# Fitting an antibody to a Calx-beta domain protein

A lone phenylalanine, flanked on its strand by threonine and isoleucine, marks our site on a Calx-beta domain-containing protein from a Gemmatimonadaceae bacterium.

Target sequence: MEISATQLAAGSQMYSVTYSVTATGEADVTSVEYTDASGDAISLSDVSLPWELTFIASGGATVALTAEGTVDGKLLIEYTASDSAGSNRSSNRSCTR

The binder is an antibody Fv with heavy (HC) and light (LC) chains, each numbered sequentially. Residues without a chain label belong to the target.

Starting design: VH: EVQLLESGGGLVQPGGSLRLSCAASGFTISEYLMSWVRQAPGKGLEWVSAIQNVGDPTYYADSVKGRFTISRDNSKNTLYLQMNSLRAEDTAVYYCAKFQQHRYYWGQGTLVTVSS VL: DIQMTQSPSSLSASVGDRVTITCRASQSIIDKLNWYQQKPGKAPKLLIYAADILESGVPSRFSGSGSGTDFTLTISSLQPEDFATYYCQQTWNPEPVTFGQGTKVEIK

Modelled complex:
Amino acid sequence: MEISATQLAAGSQMYSVTYSVTATGEADVTSVEYTDASGDAISLSDVSLPWELTFIASGGATVALTAEGTVDGKLLIEYTASDSAGSNRSSNRSCTR
Amino acid sequence: EVQLLESGGGLVQPGGSLRLSCAASGFTISEYLMSWVRQAPGKGLEWVSAIQNVGDPTYYADSVKGRFTISRDNSKNTLYLQMNSLRAEDTAVYYCAKFQQHRYYWGQGTLVTVSS
Amino acid sequence: DIQMTQSPSSLSASVGDRVTITCRASQSIIDKLNWYQQKPGKAPKLLIYAADILESGVPSRFSGSGSGTDFTLTISSLQPEDFATYYCQQTWNPEPVTFGQGTKVEIK
Repeated sequence: MEISATQLAAGSQMYSVTYSVTATGEADVTSVEYTDASGDAISLSDVSLPWELTFIASGGATVALTAEGTVDGKLLIEYTASDSAGSNRSSNRSCTR
Repeated sequence: EVQLLESGGGLVQPGGSLRLSCAASGFTISEYLMSWVRQAPGKGLEWVSAIQNVGDPTYYADSVKGRFTISRDNSKNTLYLQMNSLRAEDTAVYYCAKFQQHRYYWGQGTLVTVSS
Repeated sequence: DIQMTQSPSSLSASVGDRVTITCRASQSIIDKLNWYQQKPGKAPKLLIYAADILESGVPSRFSGSGSGTDFTLTISSLQPEDFATYYCQQTWNPEPVTFGQGTKVEIK
């Protein structure tokens, strides 16, 4: 399950970005893929939950998050991005068994 | 329950070395951004170093860069701070901290005294 | 680094007083501001996170407000156990987080 790739507004503003993957039941997350501050796709295998990552990205950066696996309960993936001018953007996805 | 227990503080002469340990329980240390924060006697809180949970990039305050090294041993669920070339101004209580959801969870601190 | 400036550096107050402490960031941090209470010989204790959300178990006389660059911690009716030093902390950029210099609240 995935959150669609989104380009942050271009400009000189910086963004504080947080990705998270959490579950309310037993989950076996076999991969997490995300776009880093440089725009590179990063893939992590066999991720223990809860998982999160917070980093600083430039304006125009792409944010994207995908988690693959199984869950007995609810699996939630989310990003938030806030800039130094007060703009905030977020998106999430959840799935159940 | 999240718990962080620092150890390894003590009295050391200027130019000496110490390694601080932070034993973590109730969570997996490799899954979170971990930090060291210090507080000199009667002074405020000063961030010292951090290690990120993906790829293990490390960050240091300018005042300690080149002298201190942060690391962790995931098999022991323990964070470390190797402190070399210690100076009197490094005298402080050193706290270990876990970053989660824009919040810090703190240990109890360990005292480092650098004095002749 | 994002600089955090607290005001005042110290204050004297009586039990029952309303106390206000301010914190200013050198750039917008949106709502990524925490308030801590610290008593001598103890680690900082989280009171408020996300500028205005009360940590579980913290008395309701504590409240936070503000967004962007200007933030306020308020104690509506000071109690004997509230005499301590208070710190703000920004987490918008956690590499590094930064703290205000602290505000010591003393008994009058």

All structures and binding outcomes here come from computation, not experiment. Each candidate makes one change to the working design, the best so far. That is initially the starting design, which has no reliably modelled placement on the target.

## The light chain's CDR-L3

What does histidine in place of LC Trp92 do? Predicted affinity decreases, and tryptophan stays. Neither version docks convincingly, so contacts cannot explain the difference.

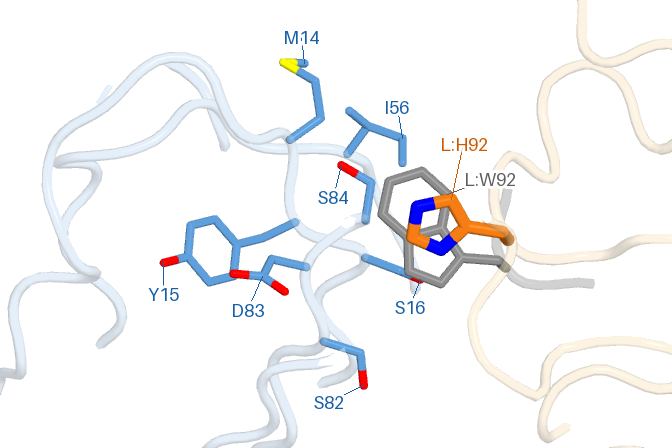
Histidine in place of LC Trp92 near Met14, Tyr15 and Ile56, with the old side chain gray, the new one orange and target residues blue. These views use one predicted model apiece and draw its polar contacts as dashes; some don't hold up in repeat predictions, and the text doesn't count them.

And phenylalanine in place of LC Trp92? Predicted affinity is about the same, so the change is not kept. This candidate does have a credible placement: the ring rests against Met14, Tyr15, Ser16, Ile56, Ser82, Asp83 and Ser84, and its backbone hydrogen-bonds to Ser16. A nonpolar ring seems acceptable here.

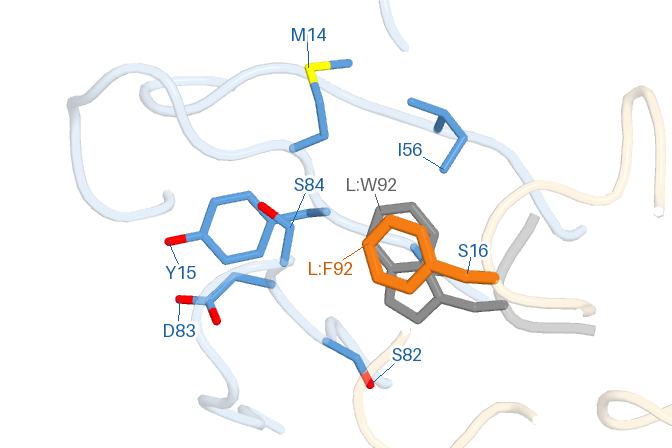
Phenylalanine in place of LC Trp92, with Met14, Ser16 and Ile56.

## The heavy chain's CDR-H1 and CDR-H2

How does proline in place of HC Tyr32 fare? Predicted affinity hardly moves, and tyrosine remains. Both placements are uncertain, leaving no contacts to compare.

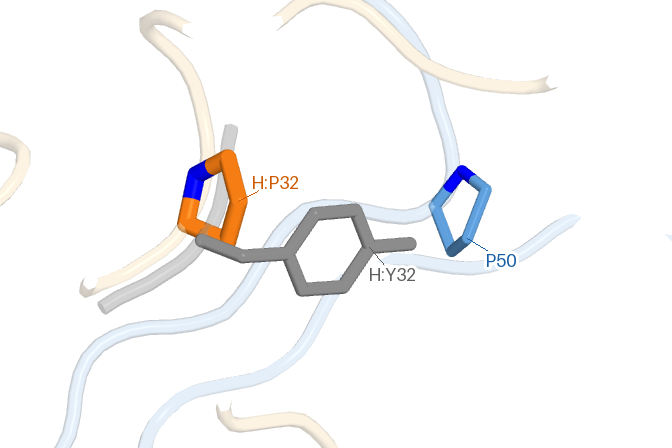
Proline in place of HC Tyr32, with Pro50.

What about lysine in place of HC Gly55? It outperforms in silico and enters the working design. Where docking was unresolved, lysine now forms a salt bridge with Asp36 and lies against Ile42. Its positive tip plausibly suits the acidic neighborhood, while its hydrocarbon stem covers nonpolar surface.

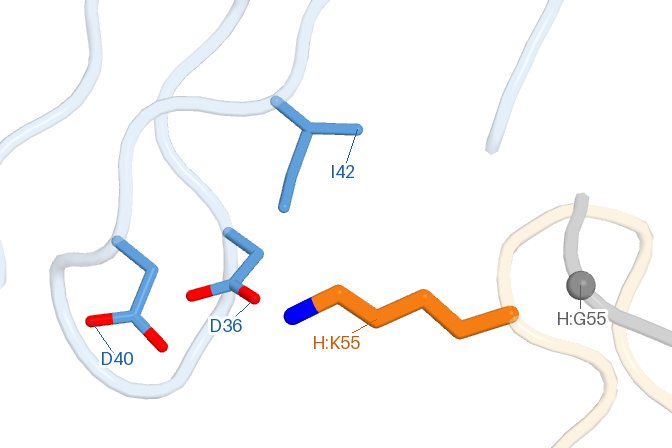
Lysine in place of HC Gly55, with Asp36, Asp40 and Ile42.

## Around Ser82

In CDR-L1, what comes of phenylalanine in place of LC Ile30? Predicted affinity holds level, and isoleucine stays. The ring keeps contact with Ser82 but trades Gly86 for Asn88. Elsewhere, HC Glu31 gains contact with Trp51, and HC Tyr32 and HC Gln100 with Glu52. HC Glu31 loses its hydrogen bond to Ser48, and HC Lys55 its salt bridge. These shifts may cancel out.

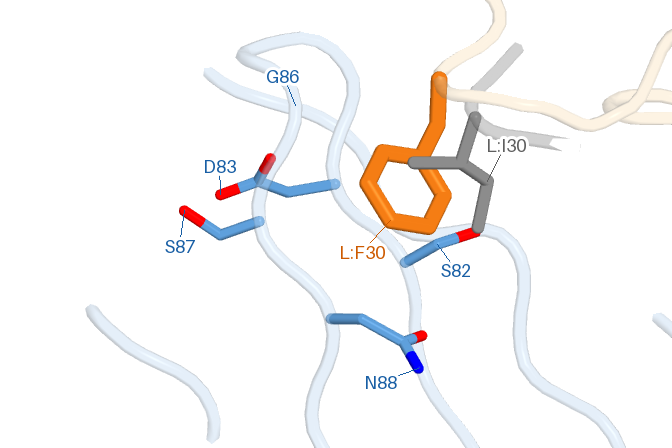
Phenylalanine in place of LC Ile30, with Ser82, Gly86 and Asn88.

What follows from tyrosine in place of LC Trp92? The candidate underperforms in silico and is set aside. In the working design, tryptophan covers Met14, Tyr15, Ser16, Ile56, Asp83 and Ser84, hydrogen-bonding to Ser82 and, through its backbone, to Ser16. Tyrosine yields no dependable placement. Since phenylalanine was tolerated earlier, the added hydroxyl may fit poorly.

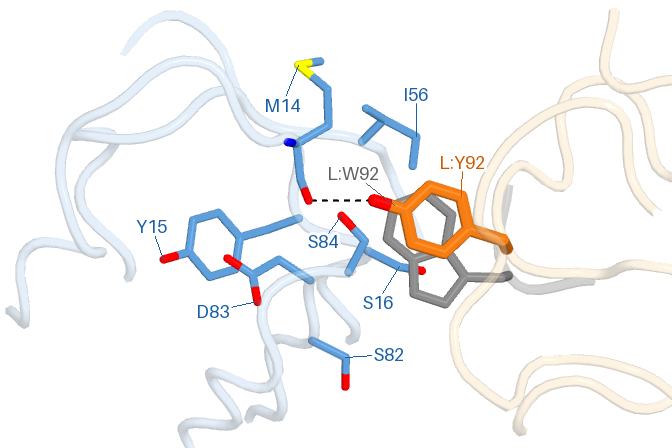
Tyrosine in place of LC Trp92, with Met14, Ile56 and Ser82.

## Along the Glu52 strand

In CDR-H2, what happens with aspartate in place of HC Asn53? Predicted affinity decreases sharply, so asparagine stays. It hydrogen-bonds to the backbone of Glu52, whereas the aspartate candidate has no clear docking. Aspartate is similar in shape but cannot donate a side-chain hydrogen bond, and its charge may be unwelcome beside a glutamate.

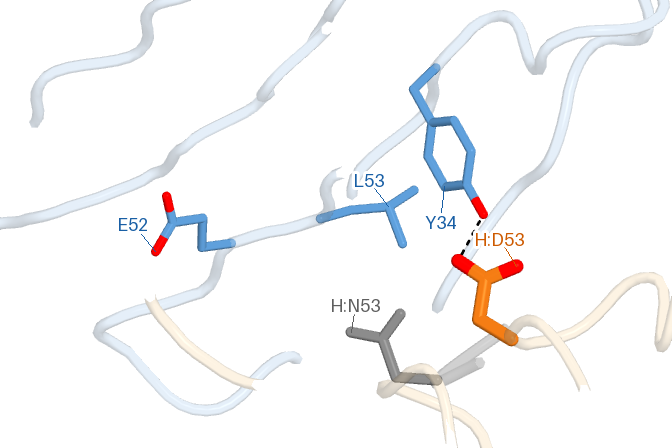
Aspartate in place of HC Asn53, with Tyr34, Glu52 and Leu53.

How about leucine in place of LC Pro94? It underperforms badly in silico and is dropped. Proline sits against Thr54, but with leucine the placement becomes uncertain. Proline's compact, rigid ring probably holds CDR-L3 in a shape that fits the strand.

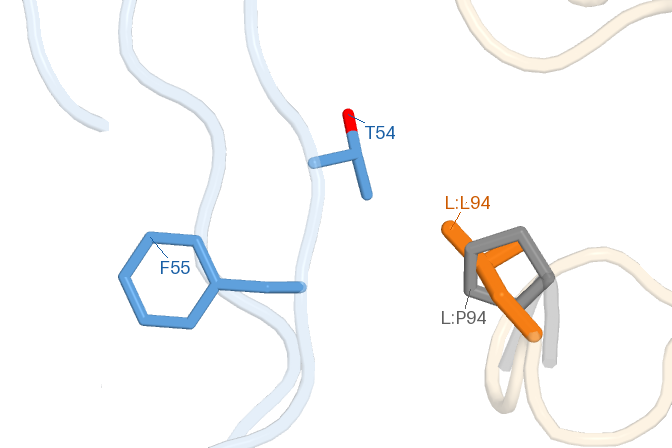
Leucine in place of LC Pro94, overlaid on the earlier design's pose, with Thr54 and Phe55.

## CDR-L1 and the Ala85 loop

What does glutamine in place of LC Ser28 bring? Predicted affinity increases, and the change is carried forward. Serine touches only Ala85, while glutamine also reaches Gly86. A longer, neutral side chain appears to cover this loop better.

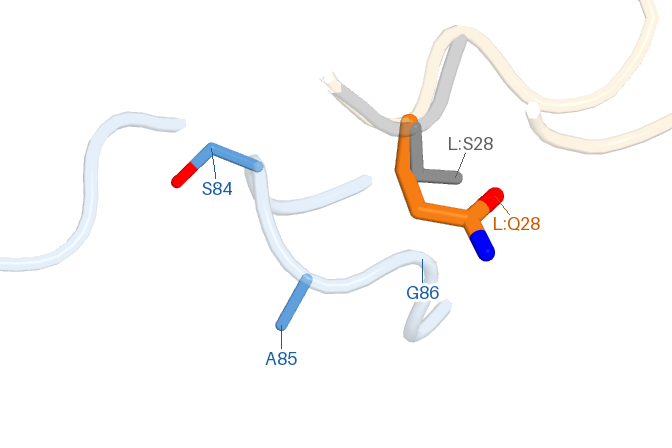
Glutamine in place of LC Ser28, with Ser84, Ala85 and Gly86.

And arginine in place of LC Gln28? A large decrease in predicted affinity follows, so glutamine remains. The fit against Ala85 and Gly86 gives way to unresolved docking. Length alone seems insufficient, and arginine's bulk or charge may suit these small, uncharged residues poorly.

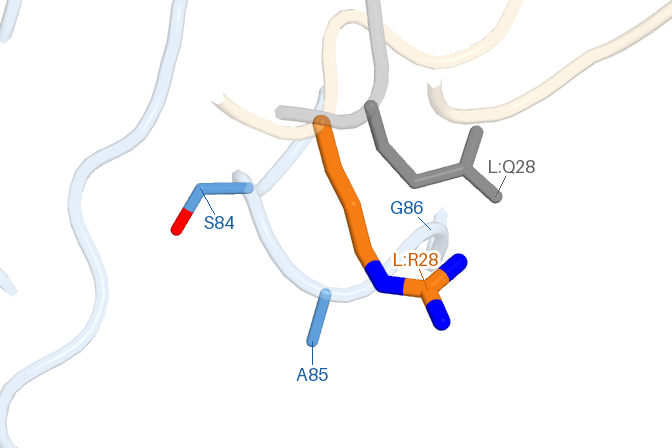
Arginine in place of LC Gln28, with Ser84, Ala85 and Gly86.

## CDR-L3 around Ile56

Where does arginine in place of LC Asn93 lead? This candidate underperforms in silico and is not retained. Both side chains touch Ile56, so the contacts leave the decrease unexplained.

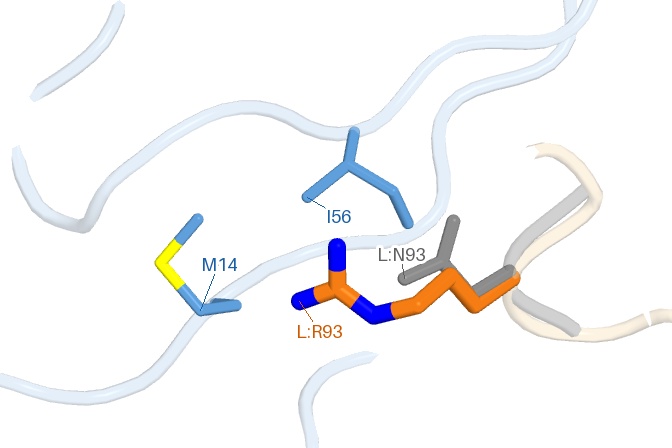
Arginine in place of LC Asn93, with Met14 and Ile56.

What of asparagine in place of LC Trp92? Predicted affinity decreases steeply, and tryptophan stays. Its broad packing and two hydrogen bonds give way to an uncertain placement. Taken with histidine, tyrosine and phenylalanine, this suggests a need for a large, mostly nonpolar ring, with small polar groups a poor substitute.

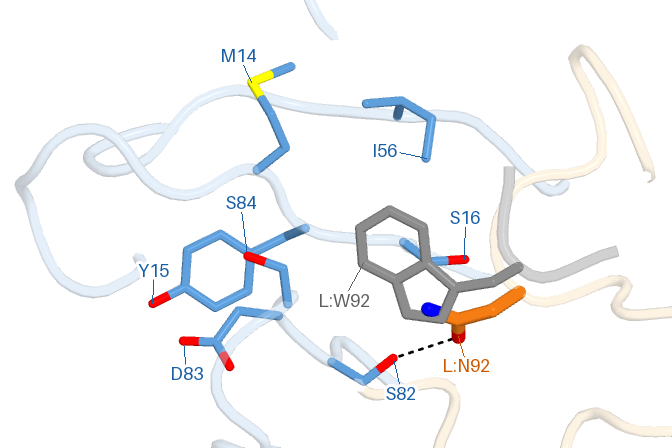
Asparagine in place of LC Trp92, with Met14, Tyr15 and Ile56.

How does tyrosine in place of LC Glu95 compare? It outperforms in silico by a wide margin and joins the working design. Glutamate only grazes Thr54, Phe55 and Ile56. Tyrosine lies against Phe55 and Ile56 and hydrogen-bonds to the Ile56 backbone, while LC Pro94 gains contact with Ile56. An aromatic ring likely suits this hydrophobic stretch much better than a carboxylate.

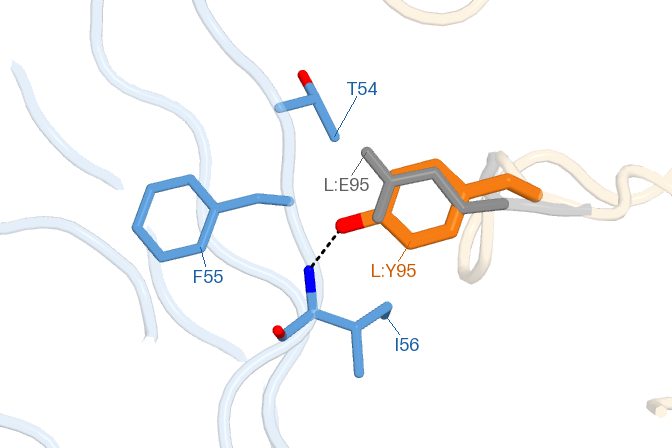
Tyrosine in place of LC Glu95, with Thr54, Phe55 and Ile56.

Then what about glycine in place of LC Tyr95? Predicted affinity decreases, so tyrosine is retained. Glycine makes no lasting target contact, and LC Pro94 loses Ile56. This suggests that tyrosine contributes through its own interactions, beyond removing glutamate's charge.

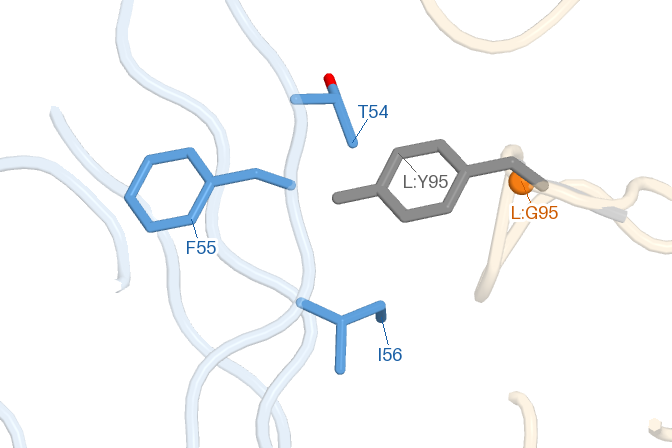
Glycine in place of LC Tyr95, with Thr54, Phe55 and Ile56.

## CDR-H2 beside Leu44

What does proline in place of HC Val54 do? The two perform about equally in silico, and valine stays. Both touch Leu44. With proline, HC Lys55 forms salt bridges to Asp40 and to Asp36, a partner it has lost in the working design, but HC Asn53 loses its hydrogen bond to Glu52. The gains and the loss may offset each other.

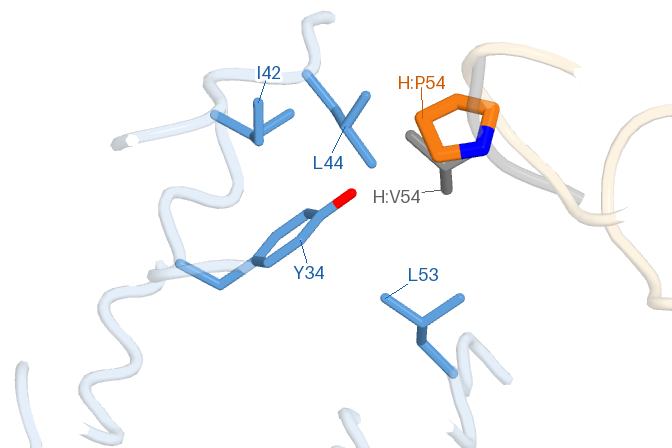
Proline in place of HC Val54, with Ile42, Leu44 and Leu53.

## What this target wants

The best design carries lysine in place of HC Gly55, glutamine in place of LC Ser28 and tyrosine in place of LC Glu95. It far outperforms the start in silico and has a confidently modelled interface.

Final design: VH: EVQLLESGGGLVQPGGSLRLSCAASGFTISEYLMSWVRQAPGKGLEWVSAIQNVKDPTYYADSVKGRFTISRDNSKNTLYLQMNSLRAEDTAVYYCAKFQQHRYYWGQGTLVTVSS VL: DIQMTQSPSSLSASVGDRVTITCRASQQIIDKLNWYQQKPGKAPKLLIYAADILESGVPSRFSGSGSGTDFTLTISSLQPEDFATYYCQQTWNPYPVTFGQGTKVEIK

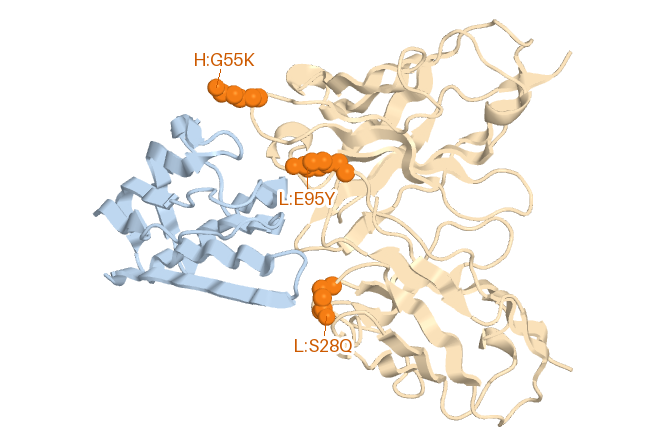
The whole final complex, with the target pale blue, the binder pale orange and side chains differing from the start as orange spheres.

The predictions favor a CDR-L3 with two aromatic anchors: tryptophan at LC 92, spanning Met14, Ile56 and Ser82, and tyrosine at LC 95, against Phe55 and Ile56. Between them, they prefer asparagine at LC 93 and proline at LC 94. In CDR-L1 they favor neutral glutamine at LC 28, with isoleucine or phenylalanine at LC 30.

On the heavy chain, they favor asparagine at HC 53 for the Glu52 backbone, a compact nonpolar residue at HC 54 for Leu44, and lysine at HC 55, which keeps its contact with Ile42 though its salt bridges come and go. Further modelled support, untested by changes, comes from HC Glu31 at Ser48, HC Gln52 and HC Phe99 at Thr54, HC Gln101 at Glu52, and HC His102 at Thr18.

The predictions argue against aspartate at HC 53, arginine at LC 28 or LC 93, histidine, tyrosine or asparagine at LC 92, leucine at LC 94, and glutamate or glycine at LC 95.